# Designing a minibinder against a phasin domain-containing protein

The target is a phasin domain-containing protein: MKEMIELMNKMTQDAFENSRRLAEINQSAMEKLMAQQVALMDAWVETGVKNLELVGKAKGYQDVVAGQAELAREYGQKLMAGGKSCAEVLTEAREAAVKLVDTAIKSAGEDVKQASAGATKRAA

The starting minibinder: SKLVALNVIIHAGGFLLGLLFSLYEYIEENVDDPEEKEEAKKAWRKLMRKIIRATEEALERIEDD

Predicted starting complex, target first:
Amino acid sequence: MKEMIELMNKMTQDAFENSRRLAEINQSAMEKLMAQQVALMDAWVETGVKNLELVGKAKGYQDVVAGQAELAREYGQKLMAGGKSCAEVLTEAREAAVKLVDTAIKSAGEDVKQASAGATKRAA
Amino acid sequence: SKLVALNVIIHAGGFLLGLLFSLYEYIEENVDDPEEKEEAKKAWRKLMRKIIRATEEALERIEDD
């Protein structure tokens, strides 16, 4: 009986700690994703300024189209790089969460084994 | 992942539409010859349709994946 109460207390503490660690993984991923979105917004603003300059000095709408094609290529490259970075952040977070869950499951299994072994020794 | 691809398509679409809106404003303000202005607007409409079509096709590929 006492071994089961101690097991419940340990599993409760482990569940709280694992929940906290999972929240930390999620928070870190969110911070990195937000940083990537801010970087894309900075690129949007930078390219938007270049577009205003282009429009202001263009020598006809064909000149605007040609300049805008280059701006689209430039922004597209930054967008693809940002997308890759976001995918890497999400993969890293998923792997960390899976590892945390696997460790928690194995730790709970060992705790149950030890509690069962302790109960058997005490009864014997 | 679908969420990353969706985010890329939304940013790309929004950026391109912003450029095209700016191009339309330029044509209205700076092309004085009515025949030339209408020709430029026809070209603009073609480009707008191509961007909308490309965006729709990209979104369909995400949904199918």

All structures and binding changes here come from computational predictions, not measurements.

1. If we introduce G to F at position 18, S to T at position 22 and D to I at position 65 of the binder, we see tighter predicted binding. F18 rests against the target's W44 and N51, apparently filling space that glycine leaves empty. T22 keeps serine's hydrogen bond to target N51 and adds one to Q68, while I65 makes no lasting contact. Either new interaction could explain the gain, and all three substitutions enter the baseline, our best design so far.

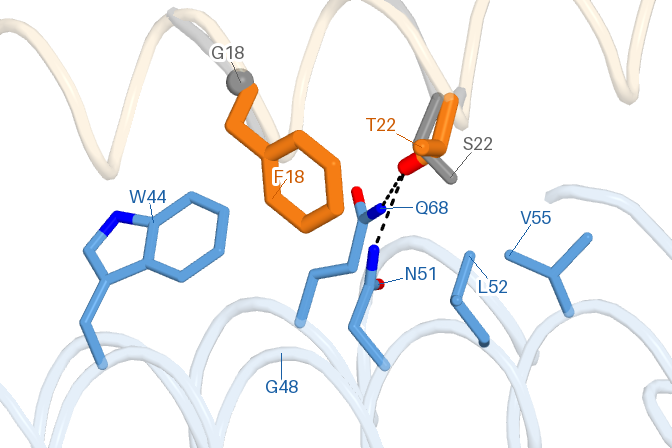
G to F at position 18 and S to T at position 22 near target W44, N51 and Q68, with old side chains gray, new ones orange and target residues blue. Only one of the repeated predictions is pictured each time, with dashes for its possible hydrogen bonds; a bond that most other predictions lack is treated as absent in the text.

2. Introducing L to G at position 16, L to F at position 19 and I to M at position 27 sharply lowers predicted binding. In the baseline, L19 fits against target N51, Q68 and A72. A rigid ring may crowd that spot, and glycine may loosen the helix, but the mutant cannot be placed reliably enough to tell.

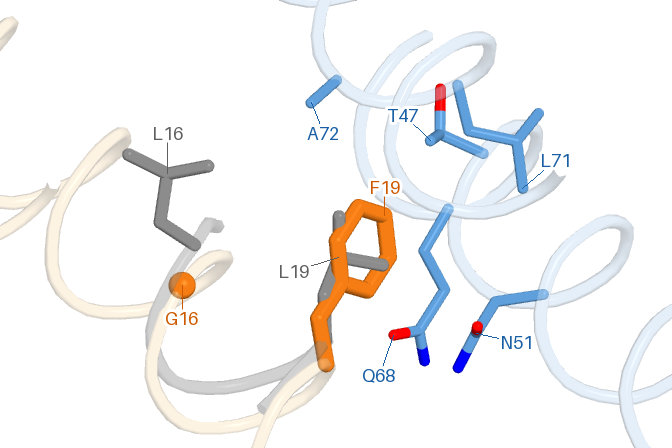
L to F at position 19 and L to G at position 16, near target N51, Q68 and A72.

3. Changing V to I at position 4, H to W at position 11 and L to I at position 23 renders the binder far less potent than the baseline in the prediction. No dependable bound arrangement emerges. The original H11 hydrogen-bonds to target Q37 and leans on L79, a site that could be too snug for tryptophan.

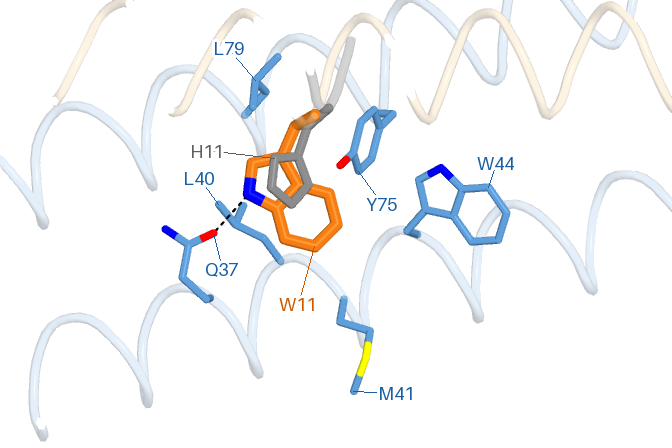
H to W at position 11, among target Q37, L40, Y75 and L79.

4. Given I to T at position 9, L to A at position 17 and Y to W at position 26, the mutant is expected to fall short of the baseline. Of these positions, only 26 steadily touches the target. Tyrosine hydrogen-bonds to the backbone of A58 and G60 in a target loop, whereas tryptophan bonds to the backbone of V55. The binder's V31 and E36 also lose contact with target Y61, suggesting that the larger ring fits differently.

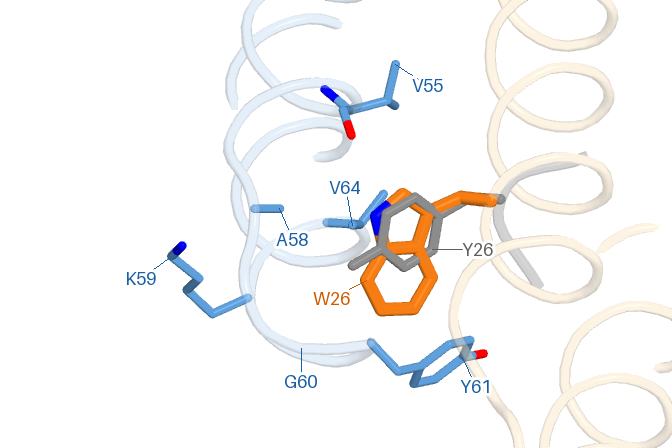
Y to W at position 26, beside target V55, A58, G60 and Y61.

5. The substitutions here are N to P at position 7, H to Y at position 11 and F to G at position 18: predicted binding worsens greatly. Y11 still reaches target Q37 and L79. However, proline gives up asparagine's hydrogen bond to target Q37, and glycine abandons W44 and N51. Both also tend to destabilize helices, which may compound the loss.

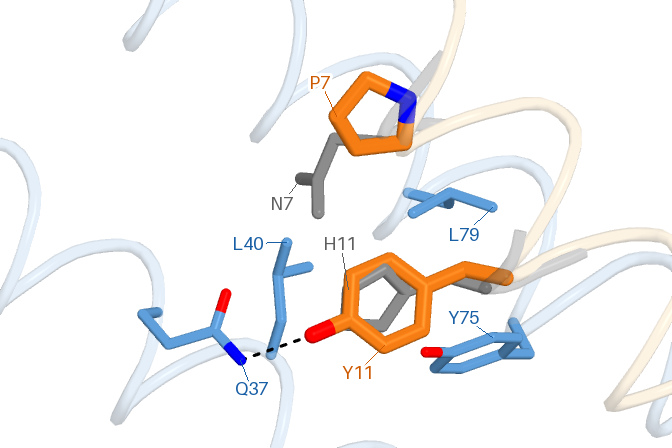
H to Y at position 11 and N to P at position 7, near target Q37 and L79.

6. If we introduce V to L at position 8, L to I at position 19 and E to Y at position 36, we see much looser modelled binding. L8 gains contact with target G83, I19 loses target A72, and Y36 only grazes target Y61. These modest shifts do not explain so large a drop, though isoleucine's branch near the backbone may suit position 19 poorly.

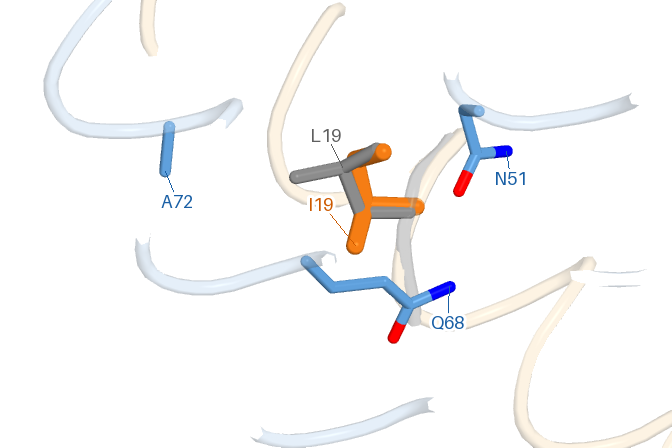
L to I at position 19, with target N51, Q68 and A72.

7. Introducing V to A at position 8, F to M at position 18 and L to V at position 19 is predicted to lower binding steeply. M18 still meets target W44 and N51, but A8 hardly reaches target L79, and V19 keeps target Q68 while losing N51 and A72. The shorter side chains probably cover too little surface.

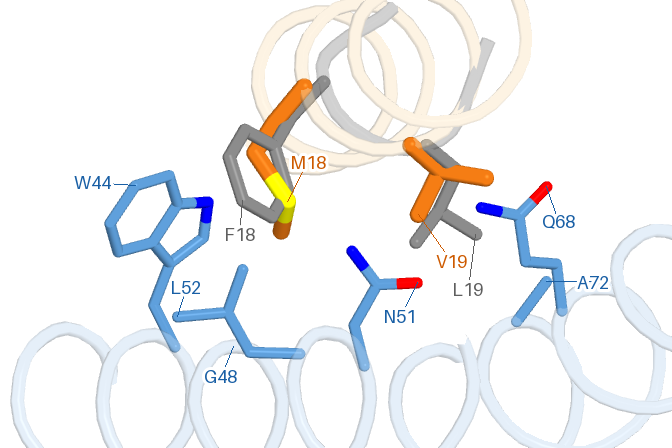
F to M at position 18 and L to V at position 19, facing target W44, N51 and Q68.

8. Changing V to H at position 4, F to M at position 15 and Y to I at position 26 leaves a far less potent binder in the prediction, with no trustworthy placement. The baseline's F15 lies against target W44, T47 and Y75. Removing that ring, along with the tyrosine that bonds to the target loop, plausibly weakens two anchors at once.

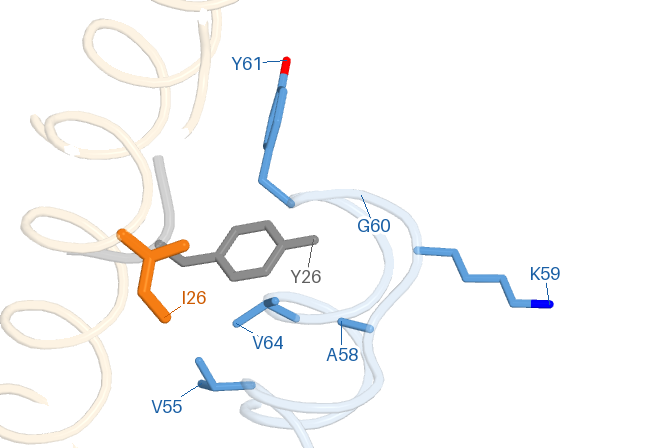
Y to I at position 26 near target A58, G60 and Y61, with the mutant overlaid on the baseline's pose.

9. Given F to V at position 15, E to D at position 36 and A to L at position 40, the mutant is expected to bind less well than the baseline. V15 retains target W44 and Y75 but misses T47. L40 still touches target Y61, while binder positions 27, 31 and 36 let go of it. Thinner packing at either site could be responsible.

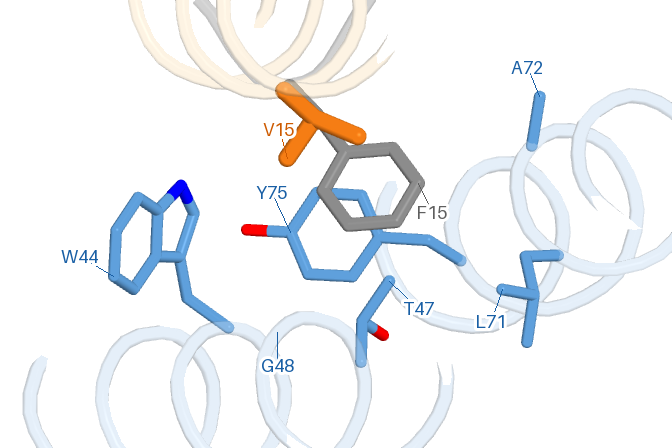
F to V at position 15, among target W44, T47 and Y75.

10. This mutant carries G to S at position 14, E to V at position 36 and I to V at position 51: predicted binding improves. S14 offers target W44 a hydrogen bond absent with glycine. Nearby, binder H11 gains packing and a hydrogen bond with target Y75, and binder F15 reaches target L71. V36 only brushes target Y61 and V51 has no lasting contact, so serine is a plausible cause, though untested alone. All three carry forward as the new baseline.

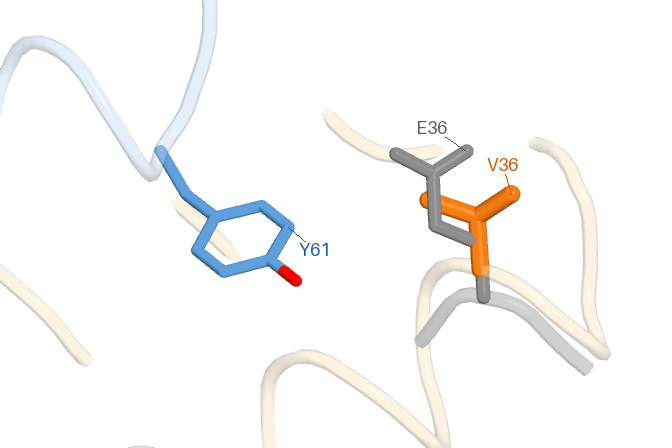
E to V at position 36, beside target Y61.

11. If we introduce V to L at position 8, F to Y at position 15 and Y to F at position 26, we see far looser predicted binding. The complex is too uncertain for its contacts to be read. Phenylalanine does lack the hydroxyl with which binder Y26 can bond to the target loop, so a ring alone may be insufficient there.

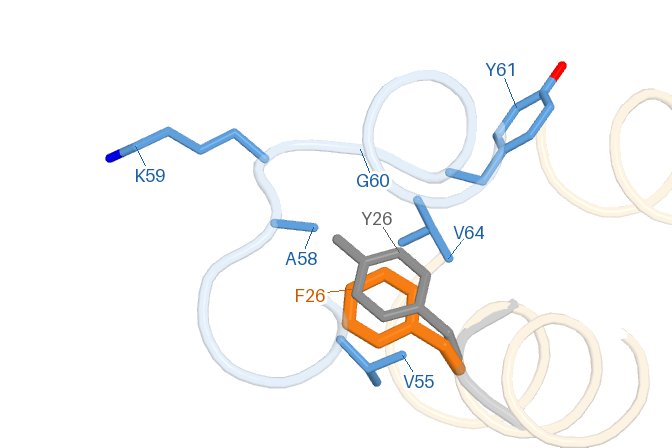
Y to F at position 26 near target A58 and G60, with the mutant overlaid on the baseline's pose.

12. Introducing A to I at position 12, F to Y at position 15 and A to M at position 43 lowers computed binding. All three add contacts: I12 with target L79, Y15 through hydrogen bonds to target T47, and M43 with target Y61 and V65. Yet binder N7 and S14 lose their bonds to target Q37 and W44. The added bulk may nudge the helix away from those partners.

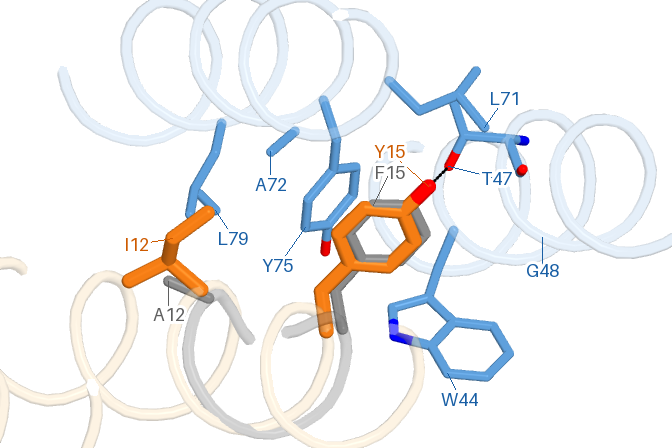
F to Y at position 15 and A to I at position 12, near target W44, T47 and L79.

13. Changing L to Q at position 23, V to A at position 36 and A to T at position 43 is predicted to leave the binder about as potent as the baseline. Q23 loses target V65 but hydrogen-bonds to Y61 and Q68, and T43 settles against target Y61. Meanwhile, binder Y26 loses its bond to target A58. Gains and losses seem to cancel, and the baseline stays unchanged.

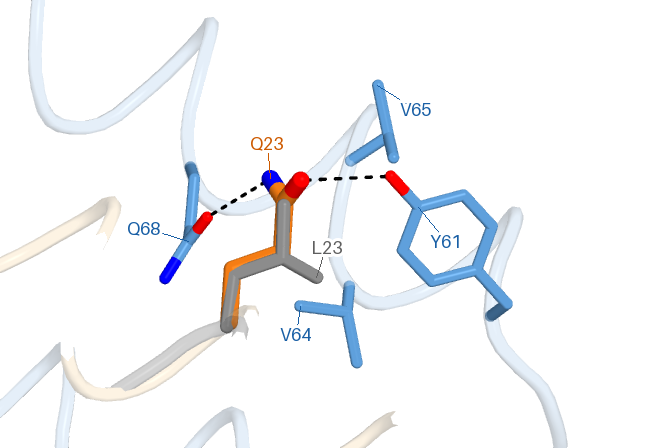
L to Q at position 23, with target Y61, V64, V65 and Q68.

14. Given F to I at position 15, L to E at position 19 and I to F at position 27, the mutant is expected to fall far short of the baseline. Its placement is unresolved. Glutamate would put a charge where leucine sits against target N51 and Q68, and burying it could be costly, as could losing the ring at position 15.

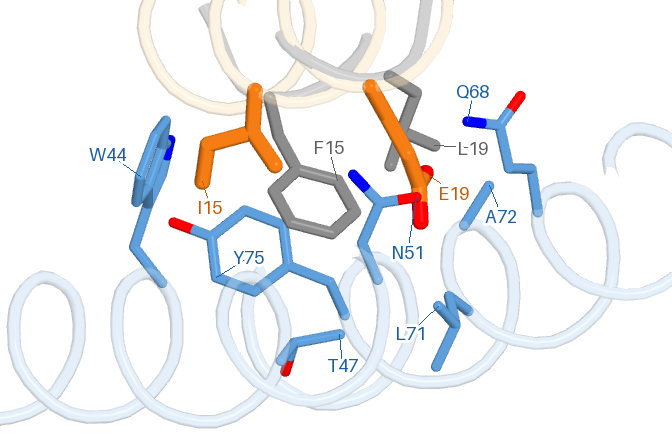
F to I at position 15 and L to E at position 19 near target W44, N51 and Q68, overlaid on the baseline's pose.

15. Here we have H to Q at position 11, Y to W at position 26 and I to V at position 27: modelled binding worsens sharply. Q11 preserves the hydrogen bonds to target Q37 and Y75 but loses histidine's packing against L40 and Y75. W26 again trades the bonds to target A58 and G60 for one to V55. Contact between binder V27 and target Y61 apparently cannot compensate.

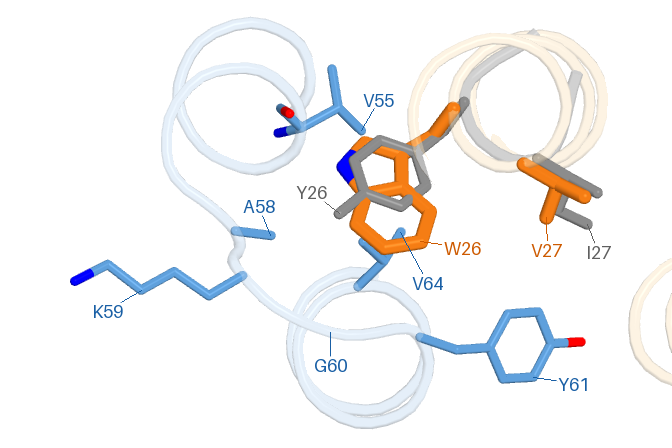
Y to W at position 26 and I to V at position 27, near target V55, G60 and Y61.

16. If we introduce N to G at position 7, L to Y at position 19 and Y to F at position 26, we see much weaker predicted binding. No convincing complex forms. Likely liabilities include removing the groups that bond to target Q37 and the target loop, and forcing a ring into leucine's place.

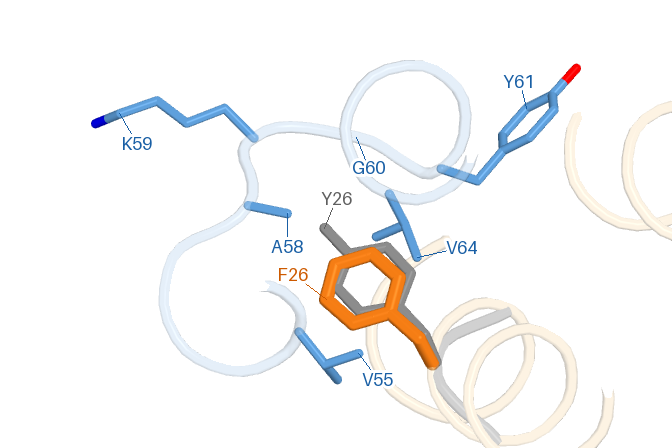
Y to F at position 26 beside target A58, G60 and Y61, superimposed on the baseline's pose.

17. Introducing F to D at position 15, F to M at position 18 and V to I at position 36 greatly lowers predicted binding and leaves the binder's position uncertain. Both baseline phenylalanines press against target W44, and F15 also meets target L71 and Y75. A small, charged aspartate is probably a poor match for this hydrophobic patch.

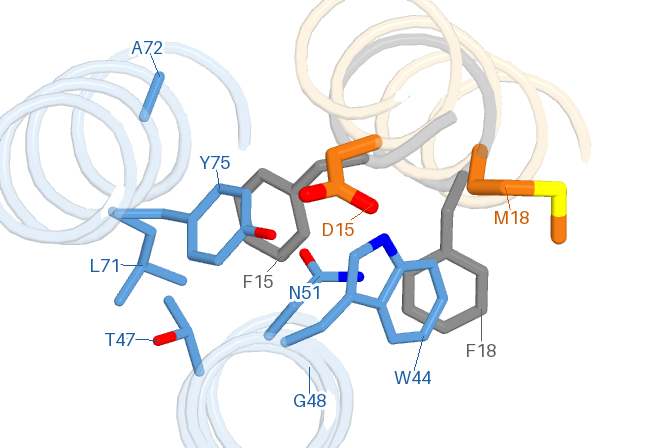
F to D at position 15 and F to M at position 18 near target W44, L71 and Y75, superimposed on the baseline's pose.

18. Changing N to D at position 7, L to K at position 16 and I to R at position 27 is expected to render the binder far less potent than the baseline. The original N7 bonds to target Q37, while L16 and I27 merely skim target A72 and Y61. New charges at the interface's edge may be unwelcome, but without a reliable structure the cause stays open.

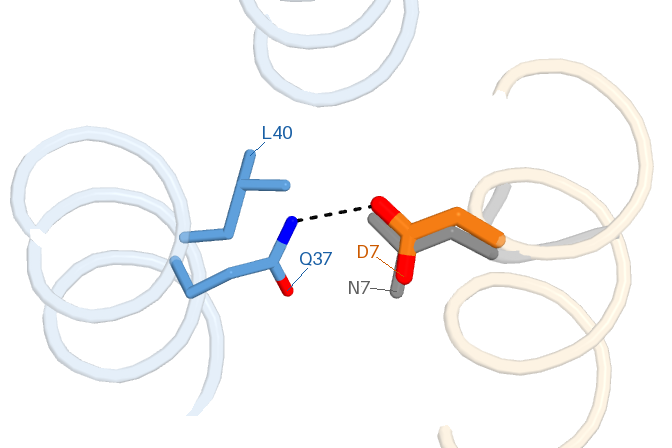
N to D at position 7, beside target Q37 and L40.

The best design overall is mutant 10, which includes the substitutions of mutant 1 and is predicted to bind better than the start, with a confidently modelled interface: SKLVALNVIIHAGSFLLFLLFTLYEYIEENVDDPEVKEEAKKAWRKLMRKVIRATEEALERIEDI

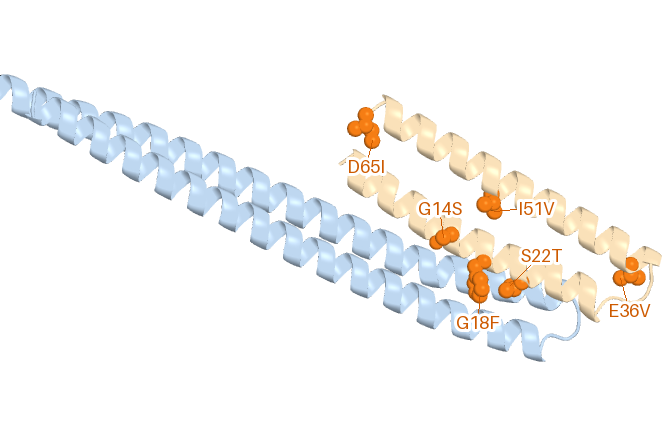
The final complex, with the target pale blue, the binder pale orange and side chains that differ from the start as orange spheres.

For this target, the predictions favor an interface carried by the binder's first helix. Its center is hydrophobic, with F15 and F18 against target W44 and L19 against target N51 and Q68. Binder V4, V8 and L23 extend that strip, supported by A40 and L47 on the second helix. Polar side chains supply hydrogen bonds: N7 to target Q37, H11 to target Q37 and Y75, S14 to target W44, and T22 to target N51 and Q68. Binder Y26 both packs into the target loop and bonds to its backbone.

The predictions also favor keeping the binder's H11, F15, L19 and Y26, since every mutant replacing one fares worse, although always alongside other substitutions. They suggest avoiding new glycine or proline in the binding helix, charges on its hydrophobic face, and extra bulk that wins contacts at the expense of existing hydrogen bonds.